Researcher: The target is the ribosomal silencing factor RsfS from Bacteroidota: MITHDLRVMADAMLDKKAQNVIDIDLRPLGTAITDHFMICNADSTTNVNAIADNVIKMMREEGRKPIRTQGMENNFWIILDYGDIVAHIFLTEYREFYRLEDLWADAPHKEYKPRRVPKTKKTVTDAE

The starting design is a 70-residue minibinder: MSEEERRELERVKREIVDLLEQILKNADPEVVSPVVNLFKSFAEDPESVEALKKFYEPVQKILDIILEQR

This is the structural model for those sequences.
Amino acid sequence: MITHDLRVMADAMLDKKAQNVIDIDLRPLGTAITDHFMICNADSTTNVNAIADNVIKMMREEGRKPIRTQGMENNFWIILDYGDIVAHIFLTEYREFYRLEDLWADAPHKEYKPRRVPKTKKTVTDAE
Amino acid sequence: MSEEERRELERVKREIVDLLEQILKNADPEVVSPVVNLFKSFAEDPESVEALKKFYEPVQKILDIILEQR
């Protein structure tokens, strides 16, 4: 189910501290290029690479492999193409420069946030 | 597919490839090669002429952003 795969991908990105994780649903536009772009960024090439590696790992645990990977030689702009979902993992300056999400501003966007771990509500003072 | 549709499909594909080549020429290829390769793959097997035509505008806008910075 694509909604599950989008959540898995977003969680993989957020686990490695990806910023501004969004999904663009391209299906209503009728362009037929892919169903979804997932977009995120990070401030270092090391972190960009770690995000991409974790996406590949967690998607593989769901039985999915990318049909193409691009950009992992320098980690400026990594593309992980799963066919129906294409992940874009940017070094921050290149996301800001190319403004990829603005090209599809008319498409539905969804932002993903880190999940809050509720243990702090019960154990906030238990460090003692 | 009619012969007119085939000719139009080939024309639109060539226009997109020309735009992608301009992107490579005017930007750092190390940065943009991933998206150029992705967009070439989209143009290789379009579902229809209409779908491919809708793809042209985003490609043109990326080139416009690049040229704006020159």

Where do they meet?

Modeller: The binder's second and third helices cover a largely hydrophobic target surface, including loop residue Ile33, strand residues Phe37, Trp77 and Ile79, and helical residues Tyr98, Leu103 and Trp104. All structures and outcomes here are computed predictions, not assay measurements. Each design is compared with the reference, the best so far.

Researcher: Phe55, in the binder's third helix, rests against target Ile33. Would you expect histidine in its place to loosen the binder's hold?

Modeller: Yes, the predicted hold loosens greatly. No reliable bound arrangement emerges, so new contacts are unknown. Histidine is probably too polar for this hydrophobic spot.

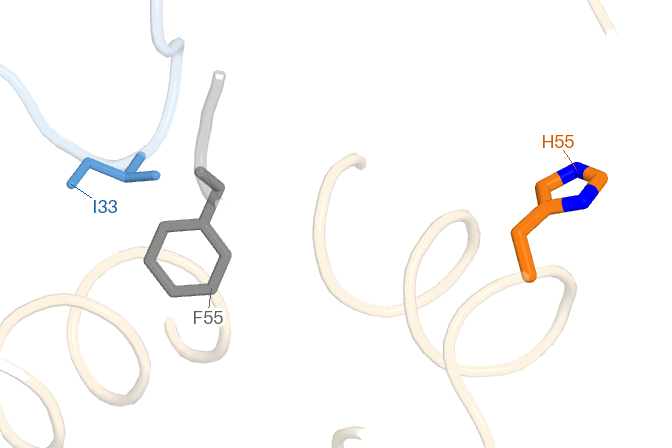
Histidine in place of Phe55, overlaid on the reference pose near target Ile33, with the old side chain gray, the new orange and target residues blue. The close-ups each come from a single predicted structure, whose polar contacts are dashed; the text follows the consensus of the predictions, so the two can differ.

Researcher: Asn37, in the binder's second helix, touches and hydrogen-bonds to target Gln70. Is the binder improved by histidine there?

Modeller: It appears not; predicted binding worsens sharply. The binder cannot be placed with confidence, perhaps because the bulkier ring cannot reproduce the amide's hydrogen bond.

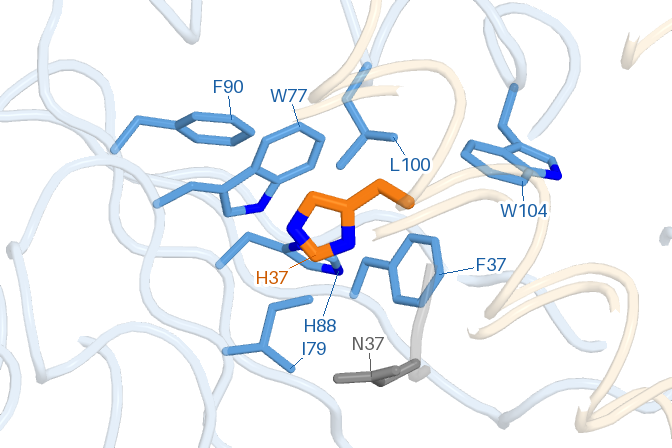
Histidine in place of Asn37, overlaid on the reference pose, with target residues including Phe37, Trp77 and Ile79.

Researcher: Binder loop residue Pro46 makes no consistent target contact. How does isoleucine in its place affect binding strength?

Modeller: Predicted strength increases greatly, and this becomes the reference. Ile46 reaches target Ile33, although binder Lys54 loses contact with target Thr31. The added hydrophobic contact probably helps, as might freeing the backbone from proline.

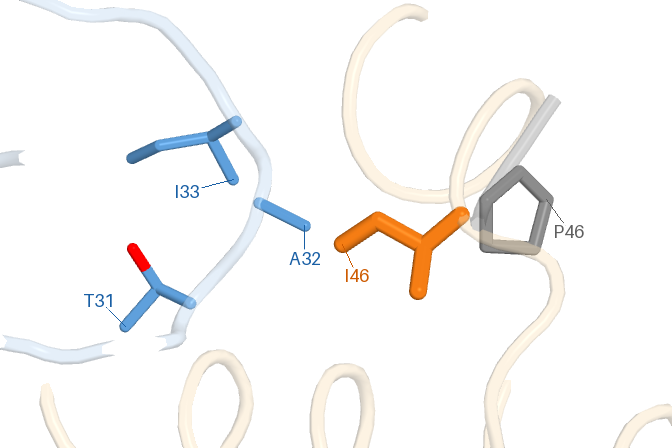
Isoleucine in place of Pro46, with target Thr31, Ala32 and Ile33.

Researcher: Val35, in the binder's second helix, sits against target Trp77. What is the expected outcome of tyrosine there?

Modeller: Probably diminished binding. Tyrosine keeps Trp77 and adds target Leu100, but contacts shift elsewhere, with binder Ala27 leaving target Tyr98. The large ring may disturb the helix's seating.

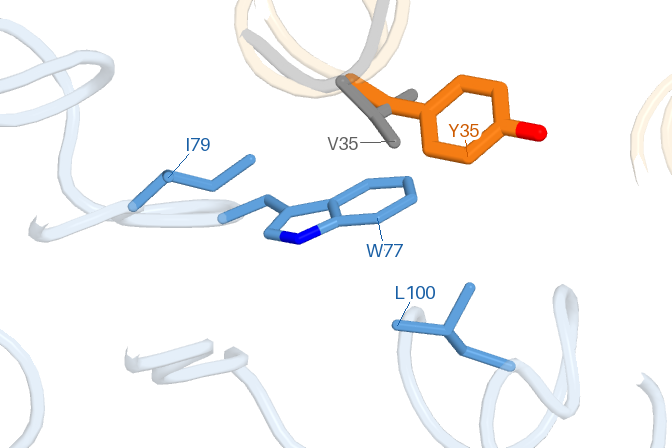
Tyrosine in place of Val35, with target Trp77, Ile79 and Leu100.

Researcher: In the same helix, Phe42 meets target Ile33, Thr34 and Phe37. Does binding survive a mutation to tryptophan intact?

Modeller: No, it is predicted to weaken severely. Tryptophan retains those partners and adds target Val86, but binder Leu38 loses Val86 and binder Phe39 loses target Trp104. The larger ring seems to displace its neighbours.

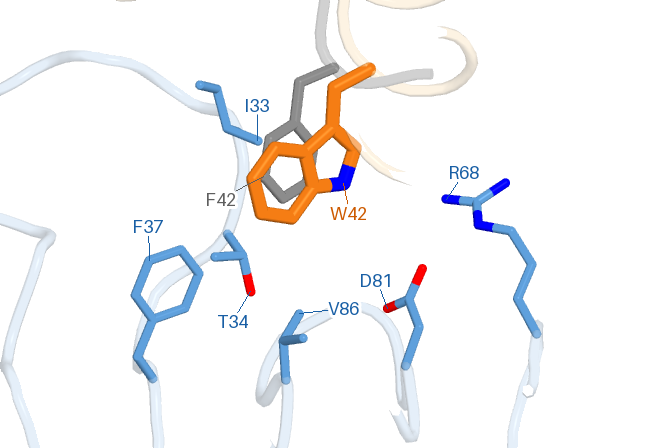
Tryptophan in place of Phe42, with target residues including Ile33, Thr34, Phe37 and Val86.

Researcher: Tyr56, in the binder's third helix, has no regular target partner. Would you expect arginine there to loosen the hold?

Modeller: No, it tightens the predicted hold, and Arg56 joins Ile46 in the reference. Arginine has no regular partner either, so contacts do not explain the gain.

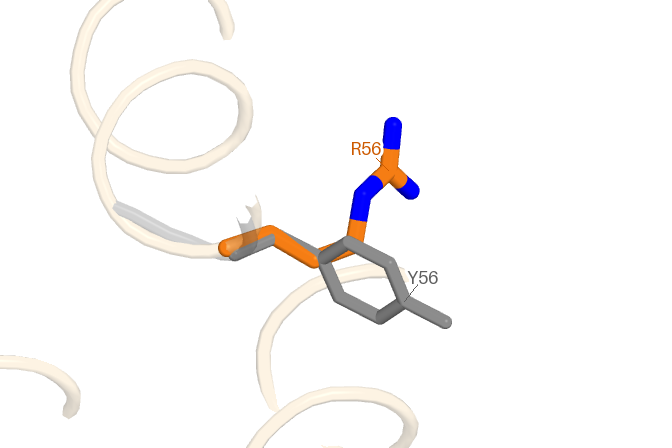
Arginine in place of Tyr56, with no target residue close enough to draw.

Researcher: Nearby, binder Pro58 lies against target Leu103 and Trp104. Is the binder improved by alanine in its place?

Modeller: It appears not; modelled binding is much worse. Alanine keeps Trp104 but loses Leu103. Although alanine usually suits helices, proline's ring may supply a shape that fits this surface.

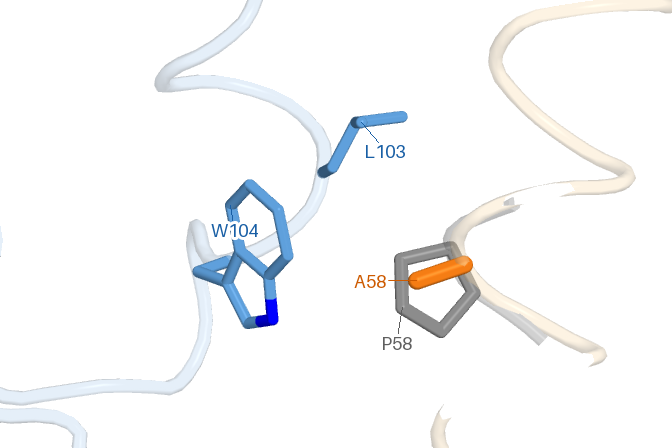
Alanine in place of Pro58, with target Leu103 and Trp104.

Researcher: Near the binder's end, Gln69 touches target Phe97 and hydrogen-bonds to its backbone. What impact does asparagine there have on binding strength?

Modeller: Predicted strength is essentially unaffected, so Gln69 stays. The shorter amide loses the hydrogen bond but still touches Phe97, as binder Ile65 now does. That bond seems dispensable.

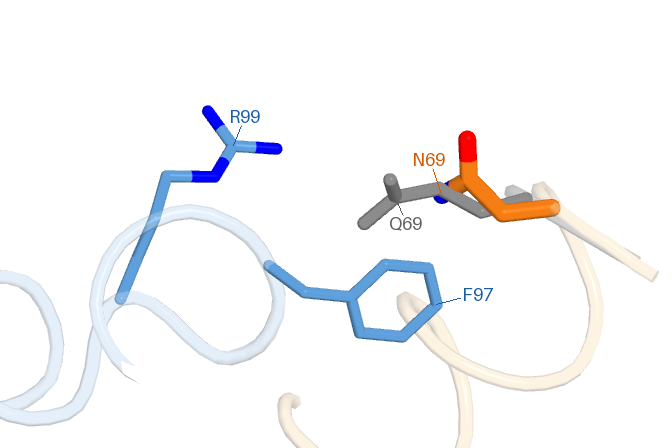
Asparagine in place of Gln69, with target Phe97 and Arg99.

Researcher: Return to binder Phe42, against target Ile33, Thr34 and Phe37. What is the expected outcome of leucine there?

Modeller: Probably diminished binding. Leucine reaches only Ile33. Taken with tryptophan, this suggests a space sized for phenylalanine, where hydrophobicity alone is insufficient.

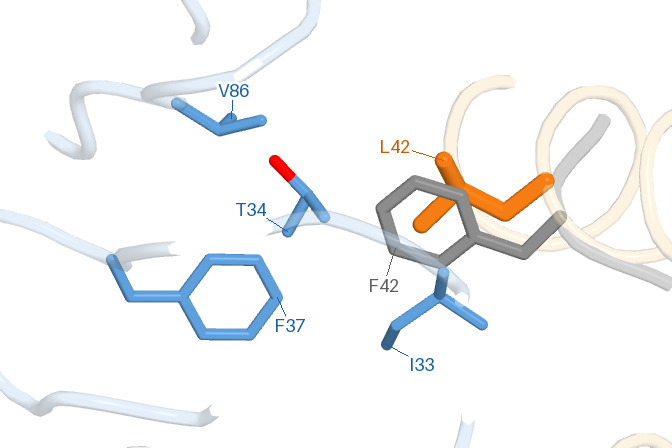
Leucine in place of Phe42, with target Ile33, Thr34, Phe37 and Val86.

Researcher: Pro34, in the binder's second helix, contacts target Gln70 and Ile79. Does binding stay intact with tyrosine in its place?

Modeller: No, predicted binding weakens greatly. Tyrosine keeps only Gln70, binder Asn37 loses its hydrogen bond to that residue, and binder Leu38 leaves target Val86. The bulky ring probably pries the helix from the target's strands.

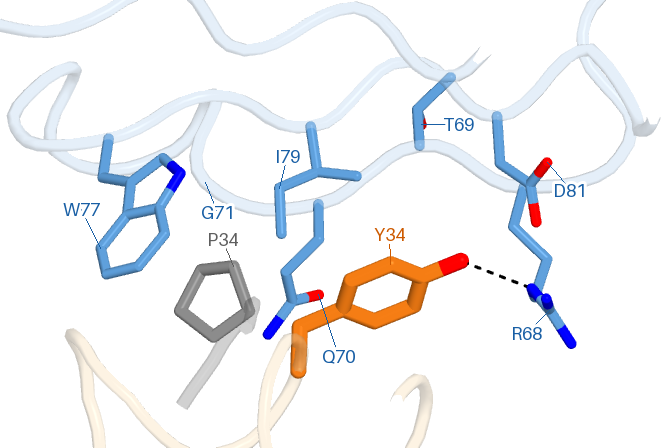
Tyrosine in place of Pro34, with target residues including Gln70, Trp77 and Ile79.

Researcher: Binder loop residue Asp28 grazes target Tyr98. Would you expect threonine there to loosen the hold?

Modeller: No, the predicted hold is about the same, and Asp28 stays. Threonine makes no lasting target contact, while binder Val35 gains target Ile79. Neither side chain at position 28 seems to contribute much.

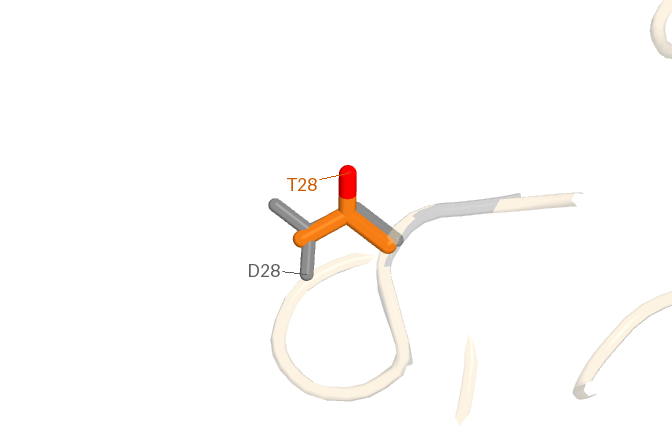
Threonine in place of Asp28, with no target residue close enough to draw.

Researcher: Val32, in the binder's second helix, leans on target Tyr98. Is the binder improved by alanine there?

Modeller: It appears not; predicted binding hardly changes, and Val32 remains. Alanine only brushes Tyr98. That loss may be minor, or offset as binder Leu38 gains target Phe37 and binder Lys54 gains target Gly30.

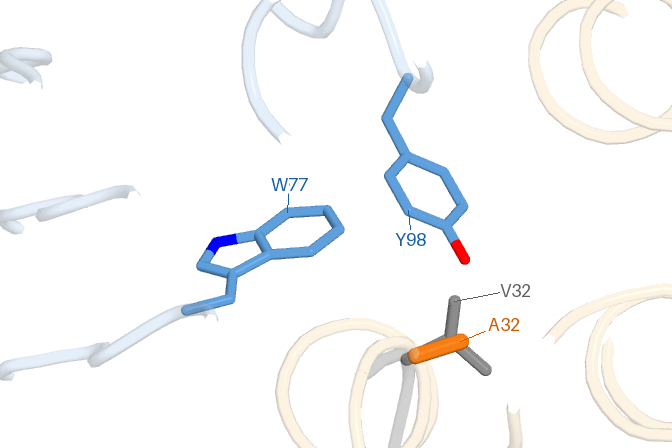
Alanine in place of Val32, with target Trp77 and Tyr98.

Researcher: Ile62, in the binder's third helix, touches target Leu103. How does phenylalanine in its place affect binding strength?

Modeller: Computed strength increases, and Phe62 enters the reference. It keeps Leu103 and reaches target Trp77 and Tyr98, while the binder's second helix also gains contacts. The ring probably fills spare room among the target's aromatic side chains.

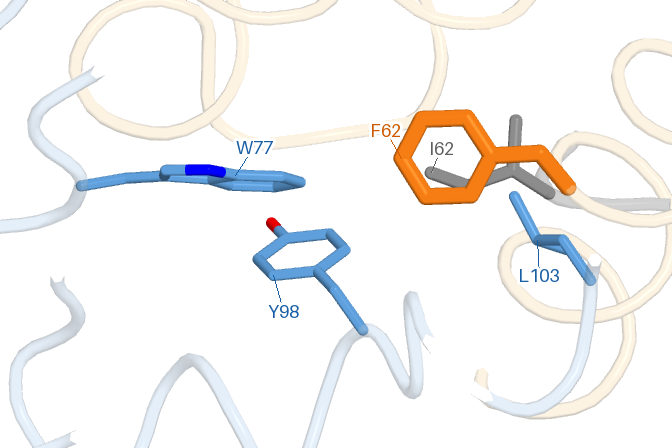
Phenylalanine in place of Ile62, with target Trp77, Tyr98 and Leu103.

Researcher: Ser41, in the binder's second helix, only skims target Arg68 in this reference. What is the expected outcome of arginine there?

Modeller: Probably unchanged binding, so Ser41 stays. The new arginine forms a salt bridge with target Asp81 but also presses against the positive Arg68. Attraction and repulsion may cancel.

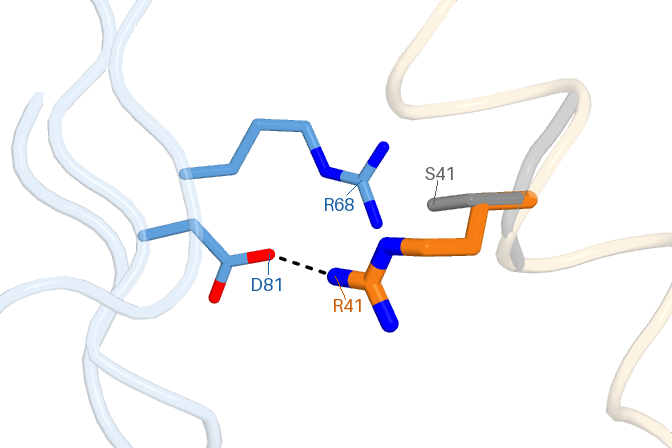
Arginine in place of Ser41, with target Arg68 and Asp81.

Researcher: Early in that helix, Val31 nestles among target Phe76, Trp77, Tyr94 and Tyr98. Does binding survive a mutation to phenylalanine intact?

Modeller: No, it is predicted to weaken. Phenylalanine loses Trp77 while keeping the others, and binder Ala27 loses Tyr98. This aromatic hollow probably accommodates a compact side chain better.

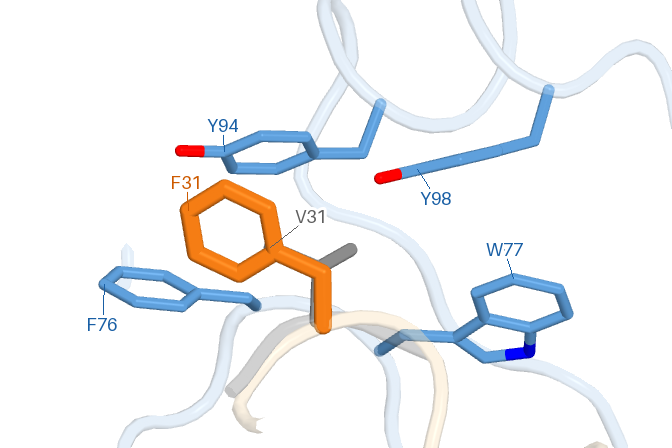
Phenylalanine in place of Val31, with target Phe76, Trp77, Tyr94 and Tyr98.

Researcher: Ile65, in the binder's third helix, lies along target Arg99. Would you expect asparagine there to loosen the hold?

Modeller: No, the modelled hold is roughly unchanged, and Ile65 stays. Asparagine just grazes target Arg99 and Leu103, and binder Glu68 loses its salt bridge to Arg99. These interactions may be too exposed to water to matter much.

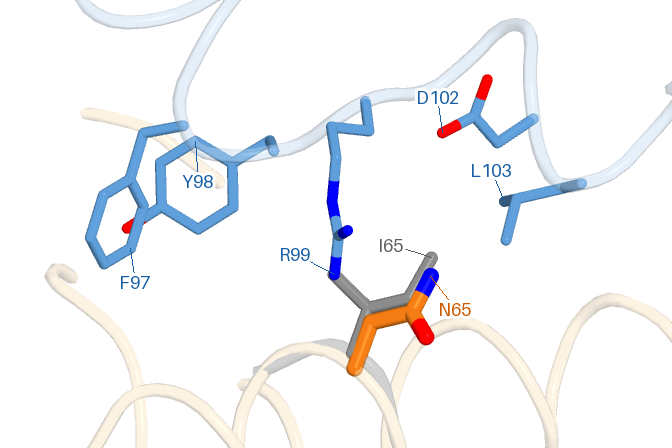
Asparagine in place of Ile65, with target residues including Arg99 and Leu103.

Researcher: Which design is best overall?

Modeller: The one with isoleucine in place of Pro46, arginine in place of Tyr56 and phenylalanine in place of Ile62: MSEEERRELERVKREIVDLLEQILKNADPEVVSPVVNLFKSFAEDIESVEALKKFREPVQKFLDIILEQR

It is predicted to bind far better than the start, with a confidently modelled interface.

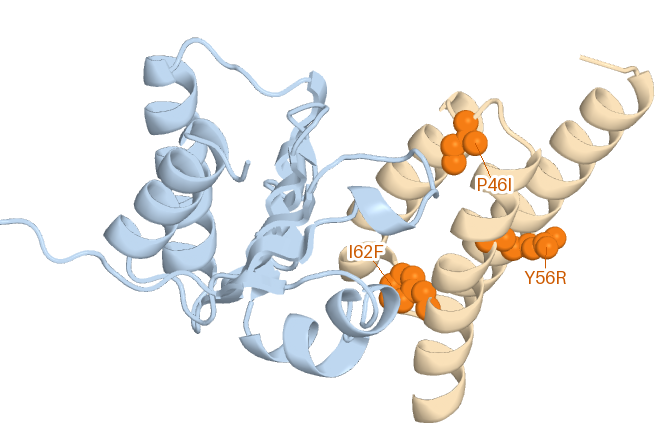
The final complex, with the target pale blue, the binder pale orange and side chains differing from the start as orange spheres.

Researcher: What does this target want from a binder?

Modeller: The predictions favor hydrophobic side chains matched to the available space. Around target Ile33, that means binder Phe42, Ile46 and Phe55. Around target Trp77, it means compact binder Val31 and Val35, with an aromatic ring at binder position 62. They also favor keeping binder Pro34 against target Ile79, binder Pro58 against target Leu103 and Trp104, and binder Asn37 hydrogen-bonded to target Gln70. Binder Arg56 helps for reasons the contacts leave open.

Binder positions 28, 32, 41, 65 and 69 tolerate the mutations tried, without predicted gain. The changes to avoid are large rings at 31, 34 and 35, histidine at 37 or 55, alanine at 58, and either tryptophan or leucine at 42.